# Designing an antibody against a KH domain-containing protein

The target is a KH domain-containing protein: MRNFDNDTLRVITAFENITGTEVRDCICSETIYFLVSPGKIAMTIGKNGNNIKTAEKMLGKPIKVFEWAEDERELIRNLIIRAQKIELKDDKAIVTINQEDRGAIIGREGYNIKIIRELLVRNSNVKELKIVP

The starting antibody Fv, with each chain numbered sequentially: VH: EVQLVQSGAEVKKPGSSVKVSCKASGGSILNSSISWVRQAPGQGLEWMGGIIPILGLVNYAQKFQGRVTITADESTSTAYMELSSLRSEDTAVYYCARRGVRLRSPSDSWGQGTLVTVSS VL: NFMLTQPHSVSESPGKTVTISCTRSSGEINSGFVYWYQQRPGSAPTTVIYRGDKRPSGVPDRFSGSIDSSSNSASLTISGLKTEDEADYYCQSNDGGFGPWVFGGGTKLTVL

This is the structural model for those sequences.
């Protein structure tokens, strides 16, 4: 089981109790990124987004939720849902996306992709993630 | 595994207060939810209140509101329950119970219990 | 505010199966998690089922928990009964993760 610092543990504890869903990993930044157990995305979001909206209100930050998977290709797909092609060789992943999606996937100053890469590395044997174009 | 060790039995007079301690060993109290549960002789389990230190939350059963105070000292990994204005019907065994704050956390643990006898 | 109702006592022979019910009076049984505690005479309670159907380490797999939304109840099932299972059993639940705990009245299990 992954150990978290106290600030992250507080965030996870609140989120799990609001949503009823188990968190596998969490990176707390301007946006809070959660990696939840398989099959739990719908429960995490809740009917009409009720659970996720309640969690955002209580935690005071926007939230992004991703589904954990044991298979590395599936995990990458879950982290980058709009990926068109995933090439996985040894410990390197190359993900092909549409140019029109690049801004959202990379994020302002690379903010989103930096955190996505960290989640992937922490939860798999992948050590490098490249986005193409 | 986290073990809970409670303070020893106490005999108290009506109108006084009692403070029972619950020390966690093998872990920090910060990742715990600590509840206080009492059991009068021959009776069932009755929740008194609880504390979740990482969230800064304390919650009391309505029956005990105003008479019970639950605190935690993170530096000593010890939770406390203080019950004031004691009456003979407060004679009971008082337990602390721990749950991990995470949904993935291992199972609960219970302290050994503290007998508090209220008599004149 | 809700109550949890358990049978006062149940009995069964060694090797058989017993089911102890825990019925919620108002609101839905699924509004919170259900826990089951075993208490032998003179001893502190111990958890035998947590969060509806999960067993702590060291609890035999002959102990199982279940939820029945249609009867608004939880059940503890003990198969292959042993004389050491003779104890009081309590269910417990709450509203949401932060709500007050409510205990059932307890069930005395006798193994004849």
């Amino acid at each position: 089981m992954r150990n978290f610092d106290n600030d992250t543990l507080r965030v996870i504890t609140a989120f799990e109790n609001i949503t009823g869903t188990e968190v596998r990993d969490c990176i707390c930044s301007e946006t809070i990124y959660f990696l939840v157990s398989p099959g739990k995305i719908a429960m995490t979001i809740g009917k009409n987004g009720n659970n996720i909206k309640t969690a955002e209100k209580m935690l005071g930050k926007p939230i992004k939720v991703f589904e954990w998977a044991e298979d590395e290709r599936e995990l990458i797909r879950n982290l980058i849902i709009r990926a068109q092609k995933i090439e996985l060789k040894d410990d390197k992943a190359i993900v092909t996306i549409n140019q029109e999606d690049r801004g959202a996937i990379i994020g302002r100053e690379g903010y989103n992709i930096k955190i996505i890469r960290e989640l992937l590395v922490r939860n798999s044997n992948v050590k490098e993630l490249k986005i193409v174009p | 595994e986290v073990q809970l060790v409670q303070s020893g039995a106490e005999v108290k007079k009506p109108g006084s207060s009692v403070k029972v301690s619950c020390k966690a060993s093998g872990g920090s109290i910060l990742n715990s939810s600590i509840s206080w549960v009492r059991q009068a002789p021959g009776q069932g389990l009755e929740w008194m209140g609880g504390i979740i230190p990482i969230l800064g939350l304390v919650n009391y059963a309505q029956k005990f509101q105003g008479r019970v105070t639950i605190t935690a000292d993170e530096s000593t990994s010890t939770a406390y329950m203080e019950l004031s204005s004691l009456r003979s019907e407060d004679t009971a065994v008082y337990y602390c119970a721990r749950r991990g704050v995470r949904l993935r956390s291992p199972s609960d643990s219970w302290g050994q219990g503290t007998l508090v006898t209220v008599s004149s | 505010n809700f109550m949890l109702t358990q049978p006062h006592s149940v009995s069964e022979s060694p090797g058989k199966t017993v089911t102890i019910s825990c019925t919620r009076s108002s609101g839905e049984i699924n509004s919170g998690f259900v826990y089951w505690y075993q208490q032998r005479p003179g001893s502190a309670p111990t958890t035998v089922i947590y969060r509806g159907d999960k067993r702590p380490s060291g609890v035999p797999d002959r102990f199982s928990g279940s939820i029945d939304s249609s009867s608004n109840s939880a059940s503890l099932t003990i198969s292959g009964l042993k004389t050491e299972d003779e104890a009081d059993y309590y269910c417990q639940s709450n509203d949401g993760g932060f709500g007050p705990w409510v205990f059932g009245g307890g069930t005395k299990l006798t193994v004849l």

All structures and binding effects here are computed, not measured.

## The two CDR3 loops

Problem: What does light-chain Phe98→Leu do in CDR-L3?

Solution: The variant is predicted to bind more weakly than the start. Phe98 rests against target Asn17, whereas the leucine variant cannot be placed reliably. The ring may help seat this loop.

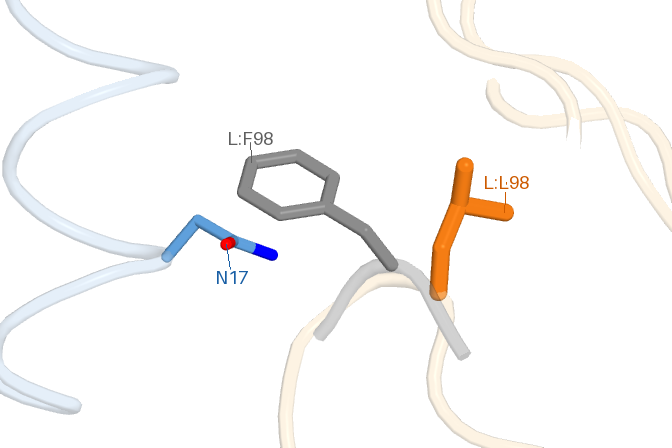
Light-chain Phe98→Leu beside target Asn17, with the old side chain gray, the new one orange and the target blue. Only one of the repeated predictions is pictured each time, with dashes for its possible hydrogen bonds; some don't hold up in repeat predictions, and the text doesn't count them.

Problem: How does heavy-chain Arg102→Leu fare in CDR-H3?

Solution: It brings a predicted gain and becomes the running best. Arginine forms a salt bridge with target Glu16 and a hydrogen bond to the backbone of Val23. Leucine gives up both, but keeps target Leu9 and Ile12 and adds Phe4. This hydrophobic patch seems to suit a compact, uncharged side chain.

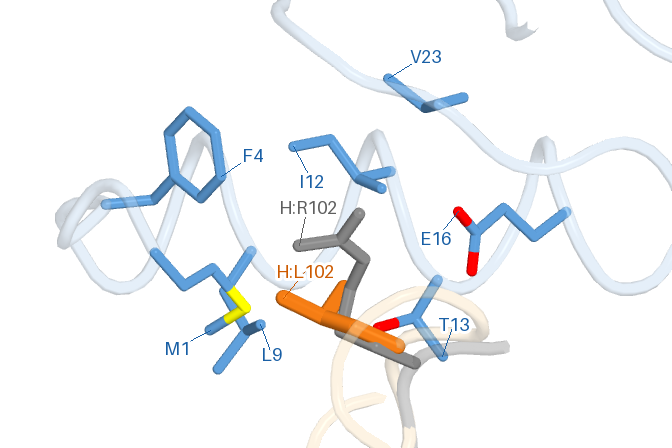
Heavy-chain Arg102→Leu among target Phe4, Leu9, Ile12, Glu16 and Val23.

Problem: What comes of adding a methyl group with light-chain Gly96→Ala?

Solution: The variant scores above the running best and replaces it. Glycine has no stable contact, while alanine grazes target Asn17. Nearby, light-chain Phe98 trades packing against Asn17 for a hydrogen bond from its own backbone. Alanine may work by restricting a flexible loop.

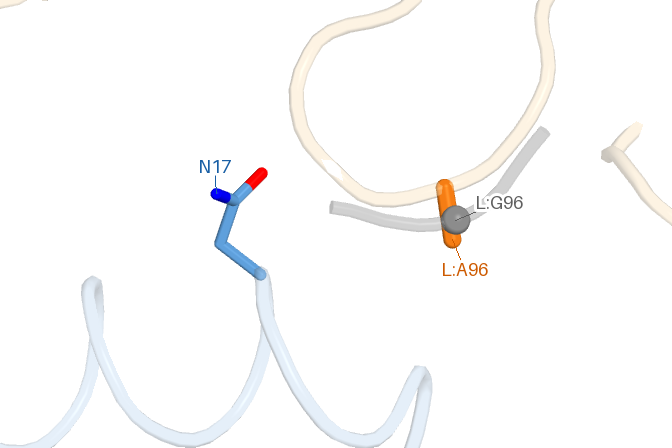
Light-chain Gly96→Ala near target Asn17.

Problem: What follows from heavy-chain Ser105→Asp / light-chain Ala96→Asn?

Solution: The pair is predicted to bind far more tightly, and both mutations carry forward. Position 105 loses its contact with target Met1, while Asn96 brushes target Asn17 through Gly20, where a helix ends. Heavy-chain Arg104 shifts toward target Phe4 and the Arg2 backbone, leaving Glu22 and the like-charged Arg24. Reduced repulsion and a better fit at the helix end could both help, but this trial cannot divide the credit.

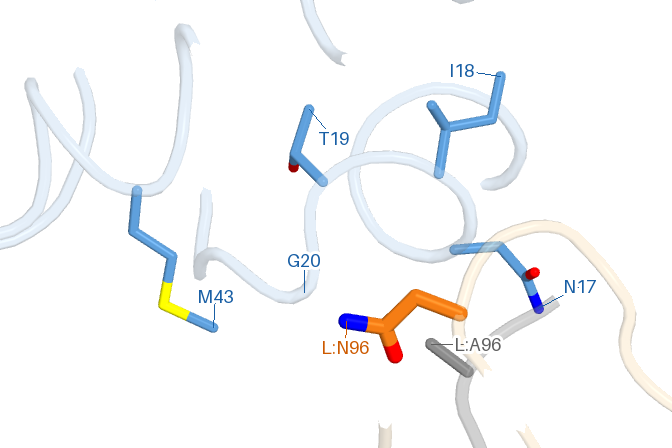
Light-chain Ala96→Asn beside target Asn17, Ile18, Thr19 and Gly20.

## Around the end of the target helix

Problem: What is the effect of light-chain Phe33→Leu in CDR-L1?

Solution: Predicted binding is weaker. Phe33 lies against target Gly20, a contact leucine does not maintain. Light-chain Gly97 and Phe98 also lose their hydrogen bonds to target Asn17, suggesting that the ring supports the neighboring loop.

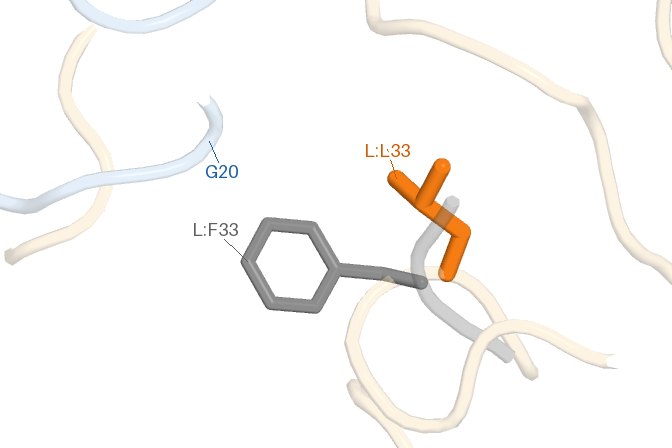
Light-chain Phe33→Leu near target Gly20.

Problem: How does CDR-H3 respond to heavy-chain Leu103→Ser?

Solution: There is a large predicted loss. Leucine packs against target Glu16, Thr21 and Glu22. Serine keeps the backbone hydrogen bond to Glu16 and adds another through its side chain, but the packing disappears and the binder shifts. The extra bond apparently cannot replace leucine's bulk.

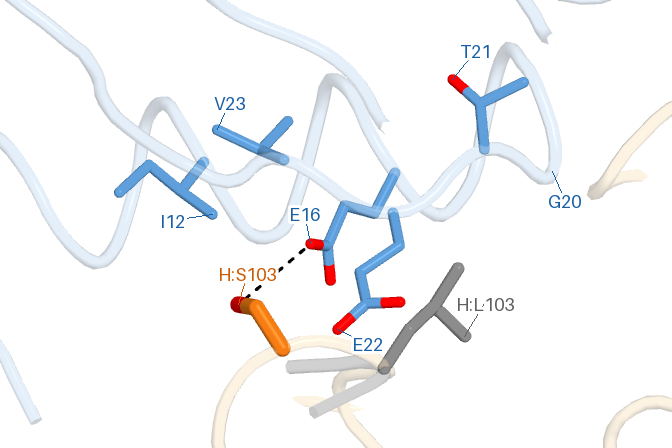
Heavy-chain Leu103→Ser among target Glu16, Gly20, Thr21 and Glu22.

Problem: What if light-chain Asn96→Gly restores the starting residue?

Solution: The variant scores far below the running best. The glancing contacts with target Asn17 through Gly20 vanish, light-chain Phe33 leaves Gly20, and light-chain Gly97 loses a hydrogen bond to Asn17. Since heavy-chain Asp105 is still present, position 96 matters in its own right, perhaps by organizing its neighbors.

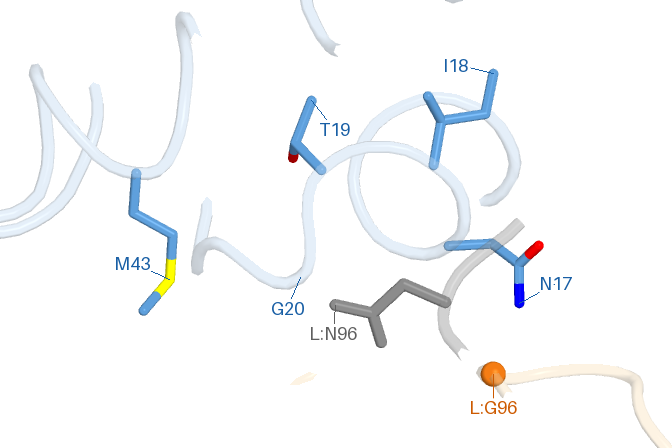
Light-chain Asn96→Gly beside target Asn17 through Gly20.

Problem: Where does heavy-chain Ser33→Ala / light-chain Phe98→Leu lead?

Solution: The pair is predicted to destabilize the complex. Position 33, in CDR-H1, has no lasting target contact either way. Phe98 by now reaches target Asn17, Ile18 and Met58, while leucine keeps only the Asn17 packing and loses the backbone hydrogen bond. This agrees with the first trial, though alanine may also contribute.

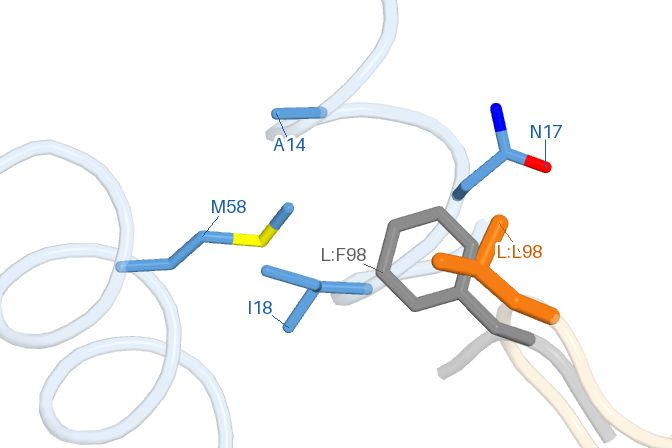
Light-chain Phe98→Leu with target Ala14, Asn17, Ile18 and Met58.

## The heavy chain along the helix face

Problem: What happens with heavy-chain Leu55→Met / Val101→Tyr?

Solution: Predicted binding is much weaker. In the running best, Leu55 of CDR-H2 covers target Arg10, Thr13 and Ala14, and Val101 of CDR-H3 meets Leu9 and Thr13. The variant has no dependable modelled position. Tyrosine may crowd the helix, but either mutation could be responsible.

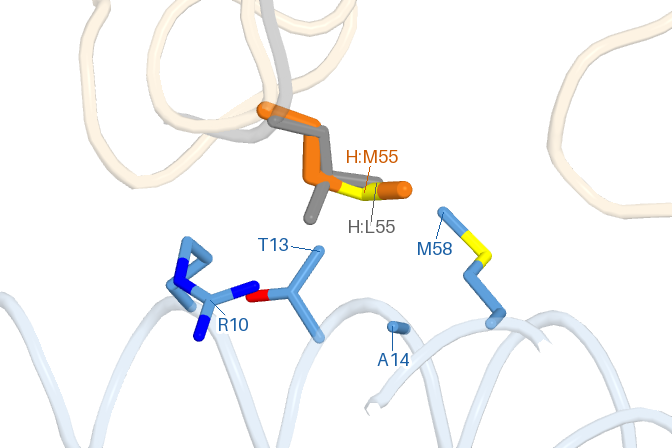
Heavy-chain Leu55→Met laid onto the earlier design's pose, near target Arg10, Thr13 and Ala14.

Problem: What does removing a CDR-H2 side chain with heavy-chain Leu57→Gly do?

Solution: It causes a large predicted loss. Leucine only skims target Met58, so losing that contact hardly explains the effect. Light-chain contacts with target Asn17 and Gly20 also fall away, hinting that glycine loosens the wider interface.

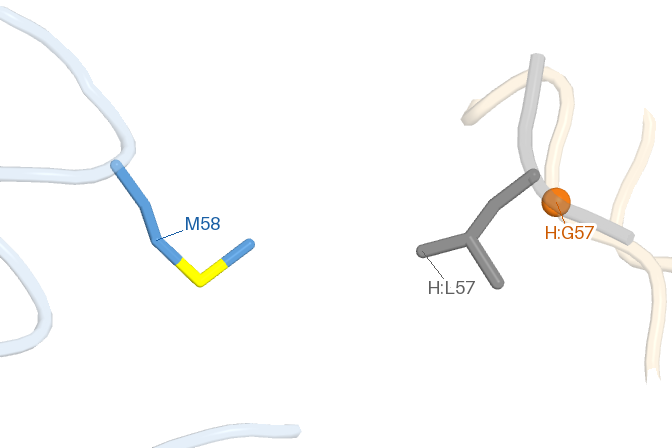
Heavy-chain Leu57→Gly near target Met58.

Problem: How does heavy-chain Leu102→Met / light-chain Gly97→Ser compare?

Solution: It scores below the running best. Methionine retains target Leu9 and Ile12 and reaches Met1 and Phe4, but heavy-chain Arg104 lets go of target Arg2 and Phe4. Ser97 bonds to target Asn17 through its side chain, replacing glycine's backbone bonds. Either disturbance might outweigh the added packing.

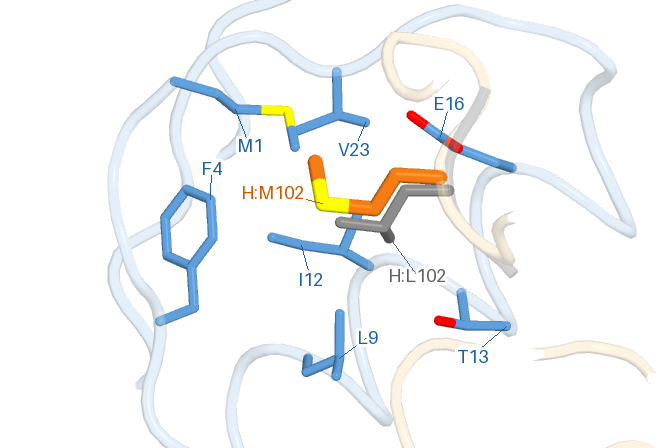
Heavy-chain Leu102→Met among target Met1, Phe4, Leu9 and Ile12.

## Target Glu16, Asn17 and the adjoining helix

Problem: What does an aromatic ring do in heavy-chain Leu103→Tyr?

Solution: The variant is predicted to bind far more weakly. Tyrosine keeps the backbone bond to target Glu16 and the contact with Glu22, but no longer packs against Glu16 or Thr21. Light-chain hydrogen bonds to target Asn17 are lost too. Together with the serine result, this suggests that leucine's shape matters.

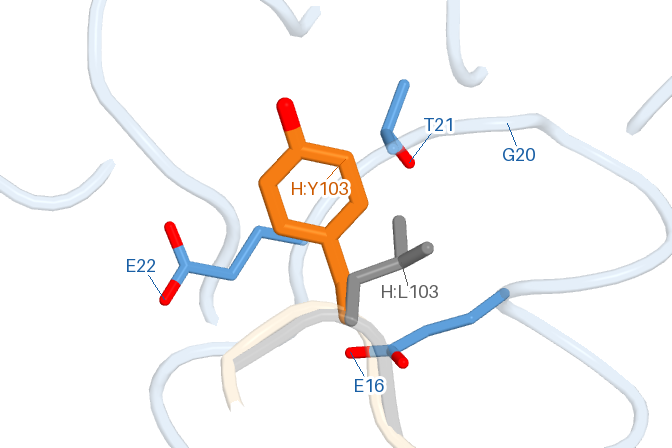
Heavy-chain Leu103→Tyr beside target Glu16, Gly20, Thr21 and Glu22.

Problem: How does the reversal heavy-chain Leu102→Arg fare in the current design?

Solution: It gives a predicted loss. The salt bridge to target Glu16 and the bond to Val23 return. Heavy-chain Arg104 also forms a salt bridge with target Glu22, but leaves Arg2 and Phe4. These charge pairs may not repay the cost of shedding water and rearranging the loop.

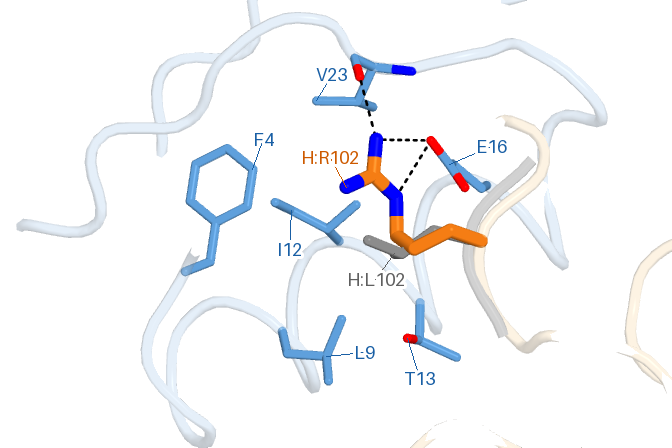
Heavy-chain Leu102→Arg among target Leu9, Ile12, Glu16 and Val23.

Problem: What results from light-chain Asn96→Ser / Phe98→Tyr?

Solution: The pair is predicted to destabilize the complex greatly. Serine lacks asparagine's contacts at the helix end, and tyrosine packs against target Asn17 without reaching Ile18 or Met58. Its hydroxyl may suit those nonpolar residues poorly, although neither mutation is tested alone.

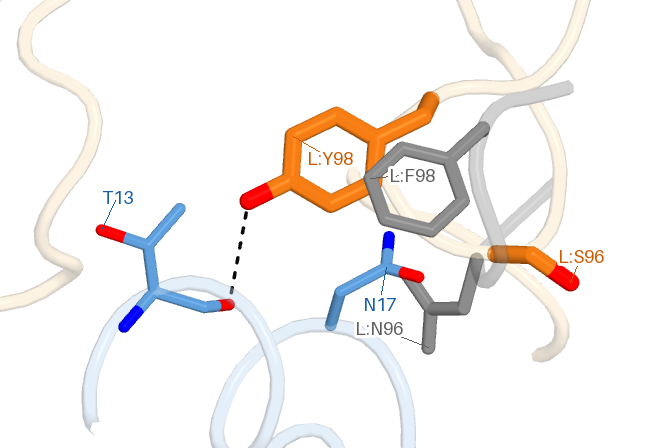
Light-chain Asn96→Ser / Phe98→Tyr near target Thr13 and Asn17, with the old binder laid onto the new pose.

Problem: How do the polar replacements heavy-chain Leu55→Asp / Leu103→His perform?

Solution: They score far below the running best. One leucine normally sits on target Arg10, Thr13 and Ala14, the other on Glu16, Thr21 and Glu22. Lost nonpolar packing is a plausible cause, but the variant's placement is too uncertain to tell.

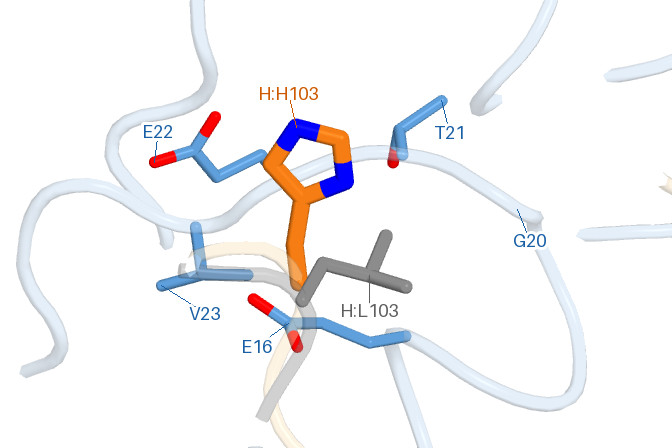
Heavy-chain Leu103→His laid onto the earlier design's pose, beside target Glu16, Thr21 and Glu22.

Problem: What does a positive charge do in heavy-chain Val101→Lys?

Solution: Predicted binding is far weaker. Valine fits against target Leu9 and Thr13, while lysine yields no trustworthy arrangement of the complex. Along with the pair containing Tyr101, this suggests a site suited to a small nonpolar side chain.

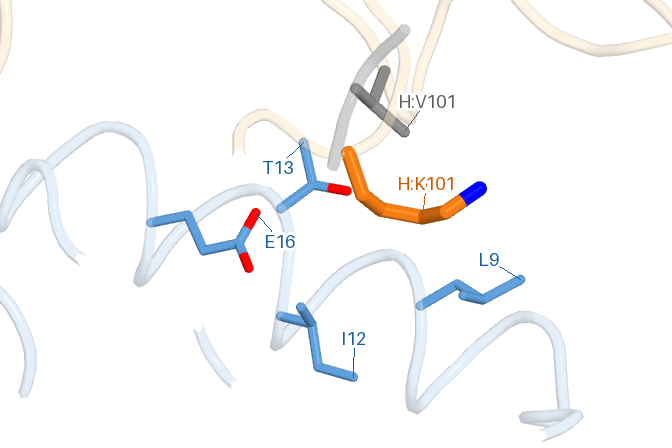
Heavy-chain Val101→Lys near target Leu9, Ile12, Thr13 and Glu16.

## The whole interface

The best design comes from the fourth trial and is predicted to bind far more tightly than the start. It carries heavy-chain Arg102→Leu / Ser105→Asp and light-chain Gly96→Asn.

Its sequence: VH: EVQLVQSGAEVKKPGSSVKVSCKASGGSILNSSISWVRQAPGQGLEWMGGIIPILGLVNYAQKFQGRVTITADESTSTAYMELSSLRSEDTAVYYCARRGVLLRDPSDSWGQGTLVTVSS VL: NFMLTQPHSVSESPGKTVTISCTRSSGEINSGFVYWYQQRPGSAPTTVIYRGDKRPSGVPDRFSGSIDSSSNSASLTISGLKTEDEADYYCQSNDNGFGPWVFGGGTKLTVL

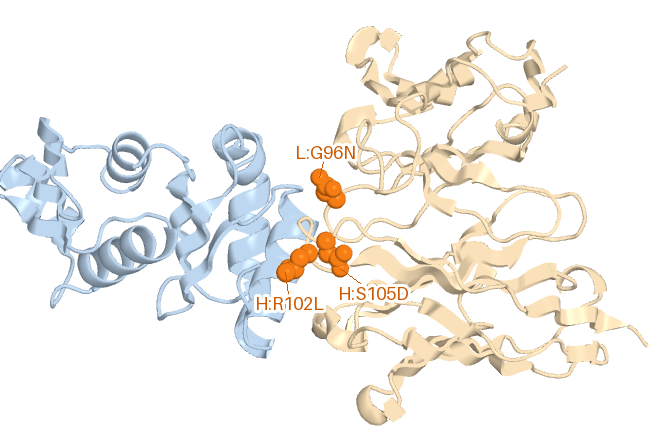
The final complex, with the target pale blue, the binder pale orange and side chains that differ from the start as orange spheres.

The predictions favor nonpolar coverage of the target helix by heavy-chain Ile54, Leu55, a small Val101 and Leu102. Heavy-chain Leu103 adds aliphatic packing and a backbone bond at target Glu16, while heavy-chain Arg104 holds the target's N-terminus. At the helix end, they favor aromatic light-chain Phe33 and Phe98, polar Asn96, and backbone bonds from Gly97 and Phe98 to target Asn17.

They disfavor lysine at heavy-chain 101, arginine at 102 despite its salt bridge, serine or tyrosine at 103, and leucine in place of either light-chain ring. They also argue against glycine at heavy-chain 57 or light-chain 96, where side chains that scarcely meet the target appear to support the contacts around them.